How can a small helical protein grip a surface where exposed carboxylates, which are costly to strip of water, lie among histidines and nonpolar side chains? That is the problem posed by this site on a CULT domain-containing protein from Gammaproteobacteria. All structures and binding effects described here come from computation, and none has been measured.

The target sequence, possibly one domain of the protein: MSAPEPRGPAAGGTPEADVVDEVDEVTRPKEGFLFCAACSHVIGHVEDRIEVNGSFLHTCKNPYGYVHHFGCHREAHGCDISGDHHAADSWFHGYSWRLASCGNCNTHMGWLFEKSGEHFYGLILDRIQVG

The starting 72-residue minibinder: NKIIKKLKKARKKVWKARKKVFEIISILQELGKKSKKAKKLLWKAMNIEQKLAFVKSDLDDMIDYLEEEENQ

Modelled complex:
Amino acid sequence: MSAPEPRGPAAGGTPEADVVDEVDEVTRPKEGFLFCAACSHVIGHVEDRIEVNGSFLHTCKNPYGYVHHFGCHREAHGCDISGDHHAADSWFHGYSWRLASCGNCNTHMGWLFEKSGEHFYGLILDRIQVG
Amino acid sequence: NKIIKKLKKARKKVWKARKKVFEIISILQELGKKSKKAKKLLWKAMNIEQKLAFVKSDLDDMIDYLEEEENQ
């Protein structure tokens, strides 16, 4: 495309005309979404973040000695819930938990905590990407 | 309180809609890896979810306000 094109075919112009495609980044919503850090599956939304026992952030040790740092969320619809109910009394009195995994890649995201008509999710902080 | 009860019912319907929109988002995330059309639909679905998330927050605010007034 080094010469001016006669009218009216097409093509024309040094590739400088095509280095940037103006339609590429038009409408991607970026604010407020939470993504699986492993596969970018949409997990939830920041509007669902809550405090439980006065804090969004919790640090808890499981029976195998692993320490988890997680945030509390009212909903995390991008997760799949699996497994049997287990007592969560060492972390949250009166709750049971079930495993919460990424609905796309099955990475462990945290837990669904349930108590007599109430629930929330604990989502492991380094498994979630804001953004 | 009848207003609070109706607001809670509305909030539950928003919750169900958001669950369905998340299912759609999951499908479009997979399709969008290979299709610009699916990627644009994914962005539209995520914008729908963002609007629903704010509707839920507004319903929560109304319910919280009315419950606080009822307890005073």
């Amino acid at each position: 495309m080094s010469a001016p094109e006669p009218r009216g075919p097409a093509a024309g112009g040094t590739p400088e005309a095509d280095v940037v495609d103006e339609v590429d980044e038009v409408t991607r919503p970026k604010e407020g979404f939470l993504f699986c850090a492993a596969c970018s599956h949409v997990i939830g939304h920041v509007e669902d973040r809550i405090e439980v026992n006065g804090s969004f952030l919790h640090t808890c040790k499981n029976p195998y000695g692993y320490v988890h740092h997680f945030g509390c969320h009212r909903e995390a619809h991008g997760c799949d819930i699996s497994g049997d109910h287990h007592a969560a009394d060492s972390w949250f009195h009166g709750y049971s938990w079930r495993l919460a995994s990424c609905g796309n890649c099955n990475t462990h995201m945290g837990w669904l905590f349930e108590k007599s008509g109430e629930h929330f999710y604990g989502l492991i902080l380094d498994r979630i990407q804001v953004g | 309180n009848k207003i609070i009860k109706k607001l809670k019912k509305a909030r539950k319907k928003v919750w169900k809609a958001r669950k369905k929109v998340f299912e759609i988002i999951s499908i479009l995330q997979e399709l969008g890896k290979k299709s610009k059309k699916a990627k644009k639909l994914l962005w539209k679905a995520m914008n729908i979810e963002q609007k629903l998330a704010f509707v839920k927050s507004d319903l929560d605010d109304m319910i919280d306000y009315l419950e606080e007034e009822e307890n005073q």

Two binder helices face the target. Each step mutates the reference, meaning the best design so far, and is judged against it.

Q: What does S26V, in the first helix, do?

A: It is predicted to impair binding. Binder Ser26 only grazes target His41, and with valine the complex cannot be modelled reliably. A branched, nonpolar group may fit poorly here, but so faint a contact explains little. Serine stays.

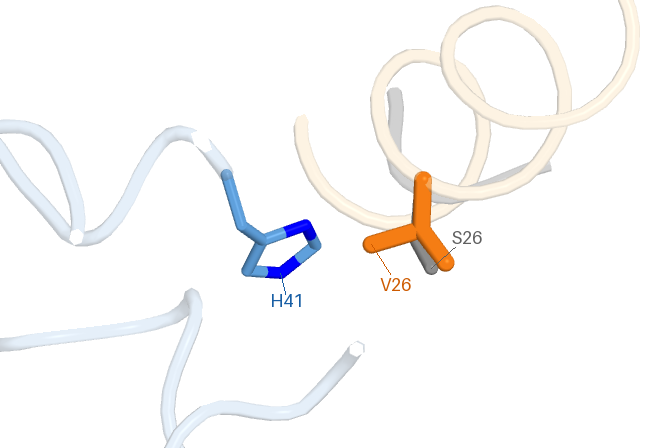
S26V beside target His41, with the old side chain gray, the new one orange and target residues blue. These views use one predicted model apiece and draw its polar contacts as dashes; only those that persist from model to model count as bonds in the text.

Q: How does K56R, in the second helix, fare?

A: Predicted binding is greatly improved, and this becomes the reference. Arginine keeps lysine's salt bridge to target Asp48 and also lies against target Arg74, despite their like charges. Flat guanidinium groups can stack, especially near a carboxylate, which may explain the gain. Binder Gln50 also gains a hydrogen bond to target His45, and binder Ser57 settles against target Glu47.

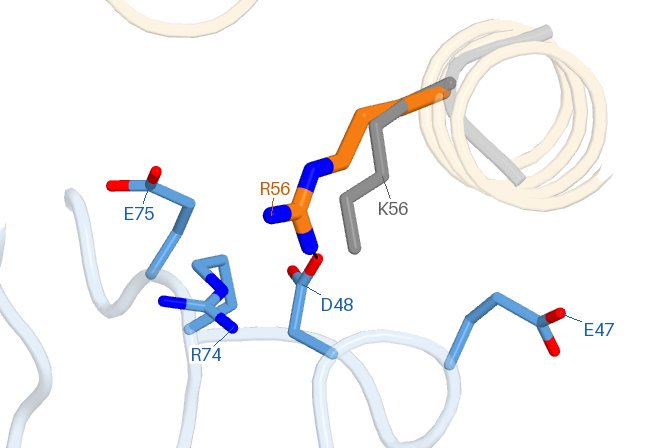
K56R with target Glu47, Asp48, Arg74 and Glu75.

Q: What follows from adding a hydroxyl in the first helix with F22Y?

A: The calculation favors it, so tyrosine is carried forward. The ring still rests on target Val42, Gly44, His77 and Gly78, but leaves Ile43. No new hydrogen bond appears, so the contacts do not explain the improvement.

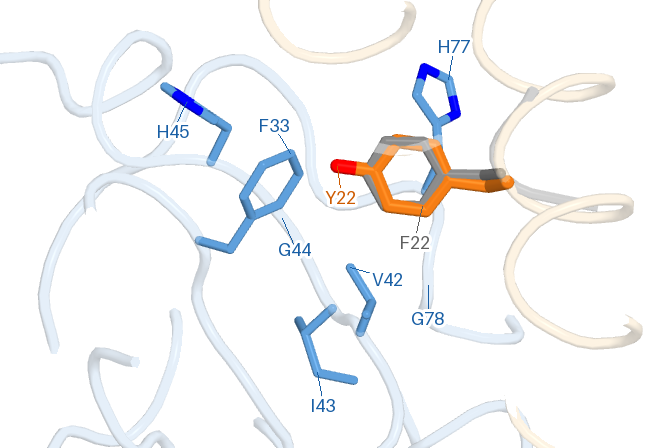
F22Y among target Val42, Ile43, Gly44, His77 and Gly78.

Q: Does W43Y, in the second helix, change anything?

A: Predicted binding is essentially unchanged, and the reference keeps tryptophan. Tyrosine covers target Thr27, Arg28 and Pro29 but loses Val26, while binder Asn47 gains a hydrogen bond to the target's Thr27 backbone. This loop seems to accept either ring.

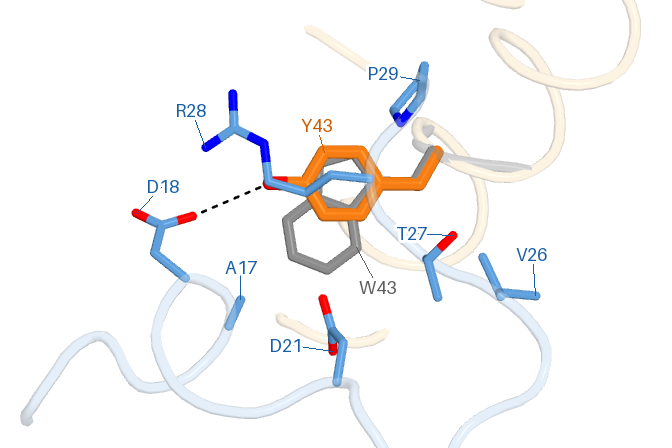
W43Y near target Val26 through Pro29, with the old binder superimposed on the new pose.

Q: What about F54Q, further along that helix?

A: It is disfavored by the calculation and dropped. Binder Phe54 leans on target Glu47, whereas glutamine finds no lasting partner. Binder Gln50 and Arg56 also lose their packing with target His45 and Arg74, respectively, although binder Asn47 gains its backbone hydrogen bond. The cost may lie partly in those loosened neighbors.

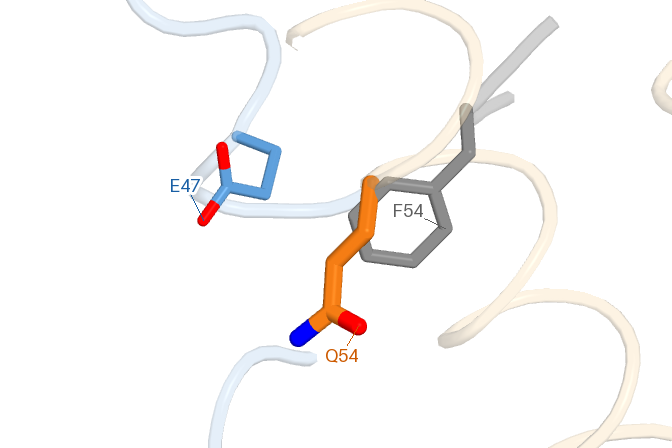
F54Q beside target Glu47.

Q: How does the second helix respond to M46W?

A: Predicted binding is sharply reduced, so methionine stays. Binder Met46 nestles against target Phe33 and Phe35, and the variant has no dependable bound arrangement. A rigid indole probably cannot fit where the flexible chain does.

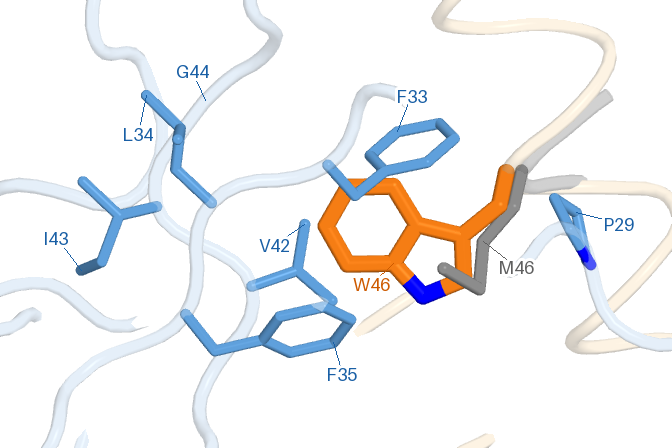
M46W, overlaid on the earlier pose, with target Pro29, Phe33, Phe35 and Val42.

Q: What happens when E49F removes a charge from the second helix?

A: The mutation is predicted to impair binding and is not kept. Binder Glu49 touches target Phe33 but sits near the like-charged target Asp48. Phenylalanine removes that pairing, keeps Phe33 and reaches target His77. Elsewhere the changes are mixed: binder Arg18 gains a salt bridge to target Glu75, but binder Trp15 loses its hydrogen bond there, and binder Tyr22 and Met46 lose target Gly44 and Phe35, respectively. Such rearrangements may outweigh the local gain.

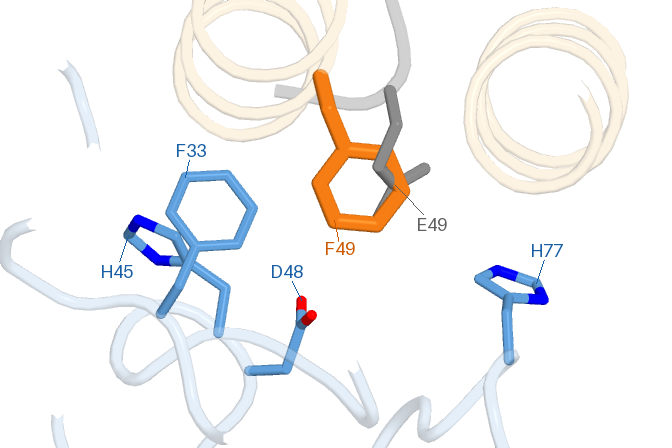
E49F with target Phe33, His45, Asp48 and His77.

Q: What does Y22E do in the first helix?

A: The calculation strongly disfavors it. Binder Tyr22 spans target Val42, Gly44, His77 and Gly78, while the glutamate variant cannot be placed with confidence. Burying a carboxylate on this patch is plausibly expensive.

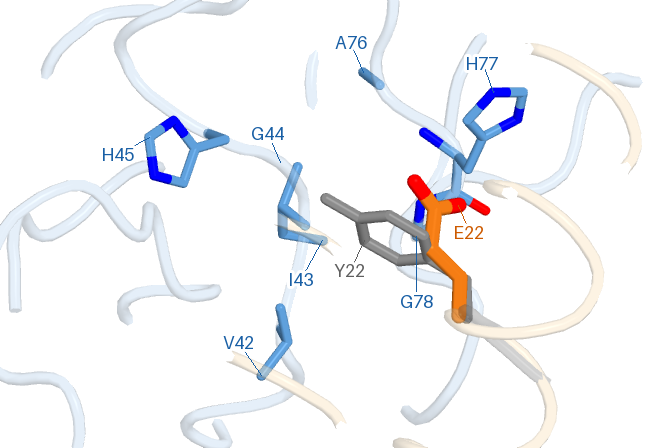
Y22E, overlaid on the earlier pose, with target Val42, Gly44, His77 and Gly78.

Q: And a nonpolar side chain there, with Y22L?

A: Predicted binding falls steeply, and no trustworthy complex emerges. Glycines leave the target backbone exposed, and branched leucine may cover it less well than a flat ring.

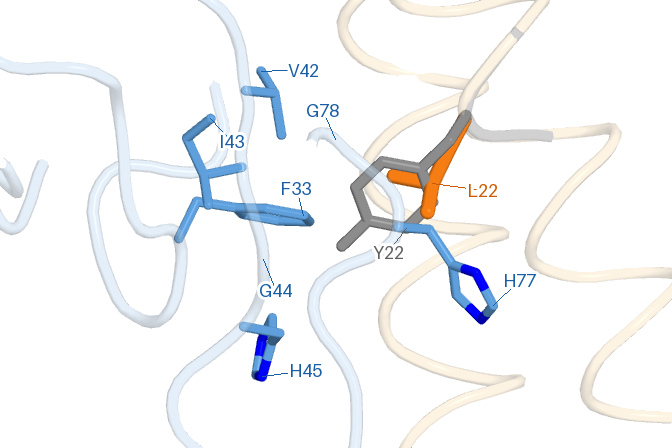
Y22L, overlaid on the earlier pose, with target Val42, Gly44 and His77.

Q: How does a positive charge fare there, with Y22R?

A: It is predicted to impair binding severely, leaving the binder's placement uncertain. Arginine has a flat tip, but its charge and flexibility presumably make it a poor substitute for the ring.

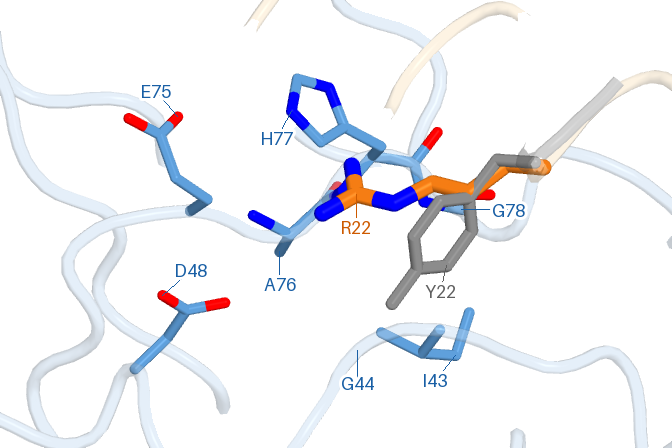
Y22R, overlaid on the earlier pose, with target Gly44, Asp48, Glu75 and His77.

Q: What of a neutral amide, with Y22N?

A: This is also heavily disfavored by the calculation, with no reliable model of the complex. Asparagine is probably too short and polar to span the patch. The reference retains Tyr22.

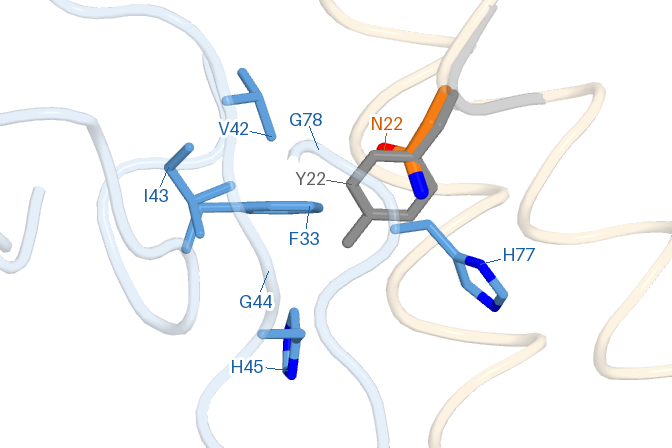
Y22N, overlaid on the earlier pose, with target Val42, Gly44 and His77.

Q: What does R56W bring to the second helix?

A: Predicted binding is greatly reduced, and arginine remains. Tryptophan still touches target Arg74, but gives up the salt bridge to target Asp48 and a hydrogen bond to the target's Glu47 backbone. Since lysine also makes that bridge, the position appears to reward positive charge, with stacking as an addition.

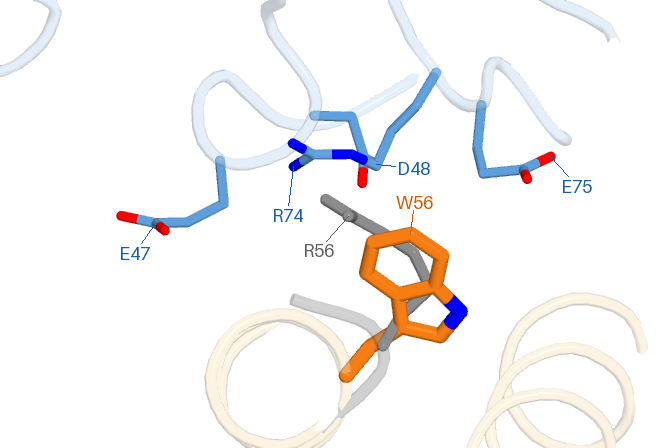
R56W with target Glu47, Asp48 and Arg74.

Q: What is the effect of I25F, in the first helix?

A: The calculation strongly disfavors it, so isoleucine stays. Binder Ile25 meets target Val42 in a simple aliphatic contact. Phenylalanine yields no convincing bound structure, perhaps because its ring crowds that junction.

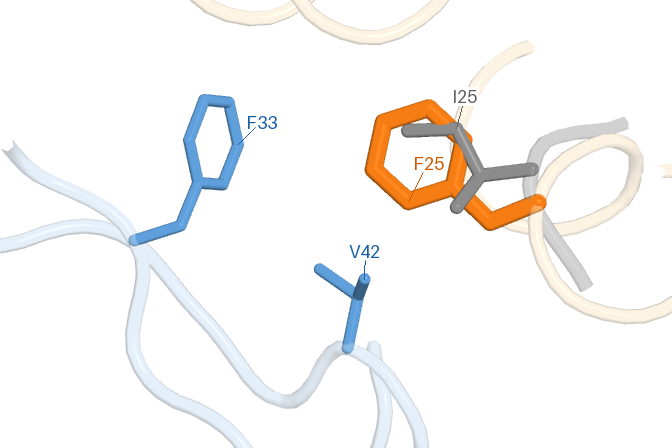
I25F, overlaid on the earlier pose, with target Phe33 and Val42.

Q: What happens when W15R+E49D+F54K changes both helices?

A: The combination is predicted to improve binding and becomes the reference. In the first helix, Trp15 hydrogen-bonds to target Glu75 and touches target His77. Arg15 keeps both partners, forming a salt bridge with Glu75, and adds a hydrogen bond to target His119. In the second helix, the shorter Asp49 retains target Phe33 without the close approach to target Asp48, while Lys54 only brushes target Glu47, where phenylalanine rested.

Among other shifts, target Val42 trades contact with binder Tyr22 for binder Met46, and binder Gln50 loses its hydrogen bond to target His45. Better charge matching is a plausible explanation, but no single mutation can take the credit.

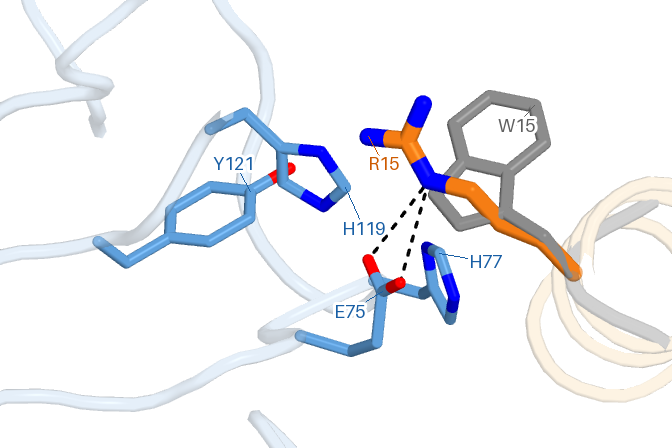
W15R with target Glu75, His77, His119 and Tyr121, the old binder superimposed on the new pose.

Q: How does Y22V+K44F+Q50A, also spanning both helices, compare?

A: Predicted binding is much reduced, and none of the mutations is kept. Binder Val22 holds target His77 but loses Gly44. Binder Phe44 touches target Val26 as lysine does, and binder Ala50 retains glutamine's target partners, Phe33 and His45. Binder Met46 and Asp49 lose target Val42 and Phe33, respectively. Removing the ring is a likely contributor, though this step does not isolate it.

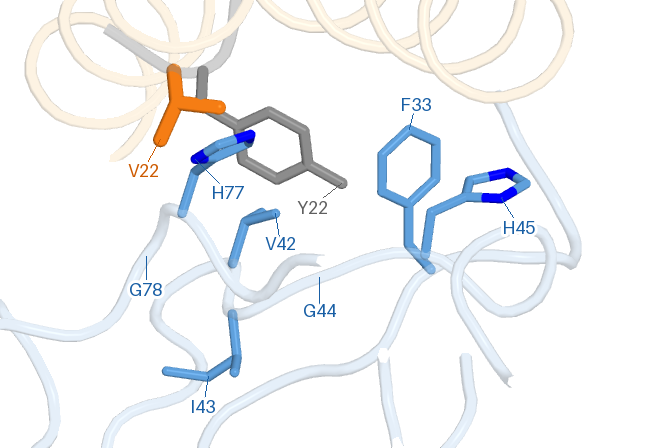
Y22V with target Val42, Gly44 and His77.

Q: What does Y22L alone do in the current reference?

A: It is predicted to impair binding, though less severely than in the earlier background. Leucine reaches target His77 but not Gly44. Binder Arg18 gains contact with that histidine, while binder Gln29 loses its hydrogen bond to target His41 and binder Asp49 leaves target Phe33. Again, a ring seems better shaped to span the patch.

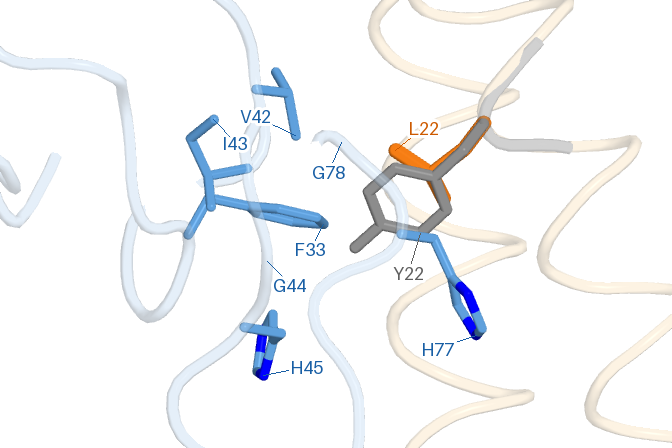
Y22L with target Phe33, Gly44 and His77.

The best design carries W15R+F22Y+E49D+F54K+K56R. Its predicted binding is greatly improved over the start, and its interface is modelled with confidence.

Its sequence: NKIIKKLKKARKKVRKARKKVYEIISILQELGKKSKKAKKLLWKAMNIDQKLAKVRSDLDDMIDYLEEEENQ

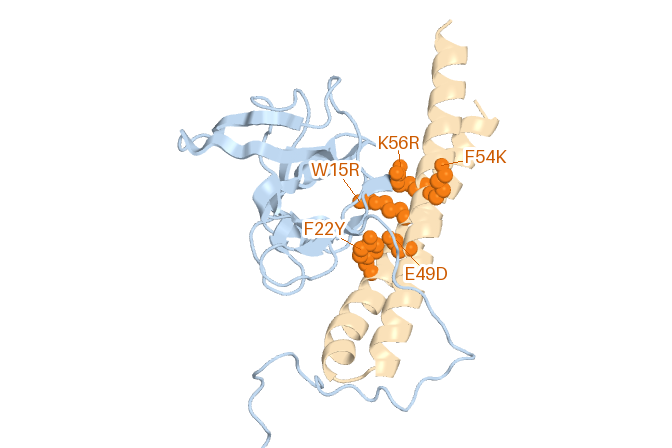
The final complex, with the target pale blue, the binder pale orange and side chains that differ from the start as orange spheres.

The predictions favor a closely fitted nonpolar center flanked by complementary charges. At the center, the binder does best with an aromatic ring, preferably tyrosine, at position 22 over target Gly44 and His77, with Ile25 against target Val42, and with Met46 against target Phe33 and Phe35. On the flank, arginine is favored at binder position 56, pairing with target Asp48. Binder Arg15, facing target Glu75, is supported only as part of a combination. Binder Arg18 and Gln29 supply further polar contacts but are untested, and position 43 accepts tryptophan or tyrosine.

The calculations argue against bulky rings at binder positions 25, 46, 49 and 56, against valine at 26 and glutamine at 54, and against every nonaromatic replacement tried at 22.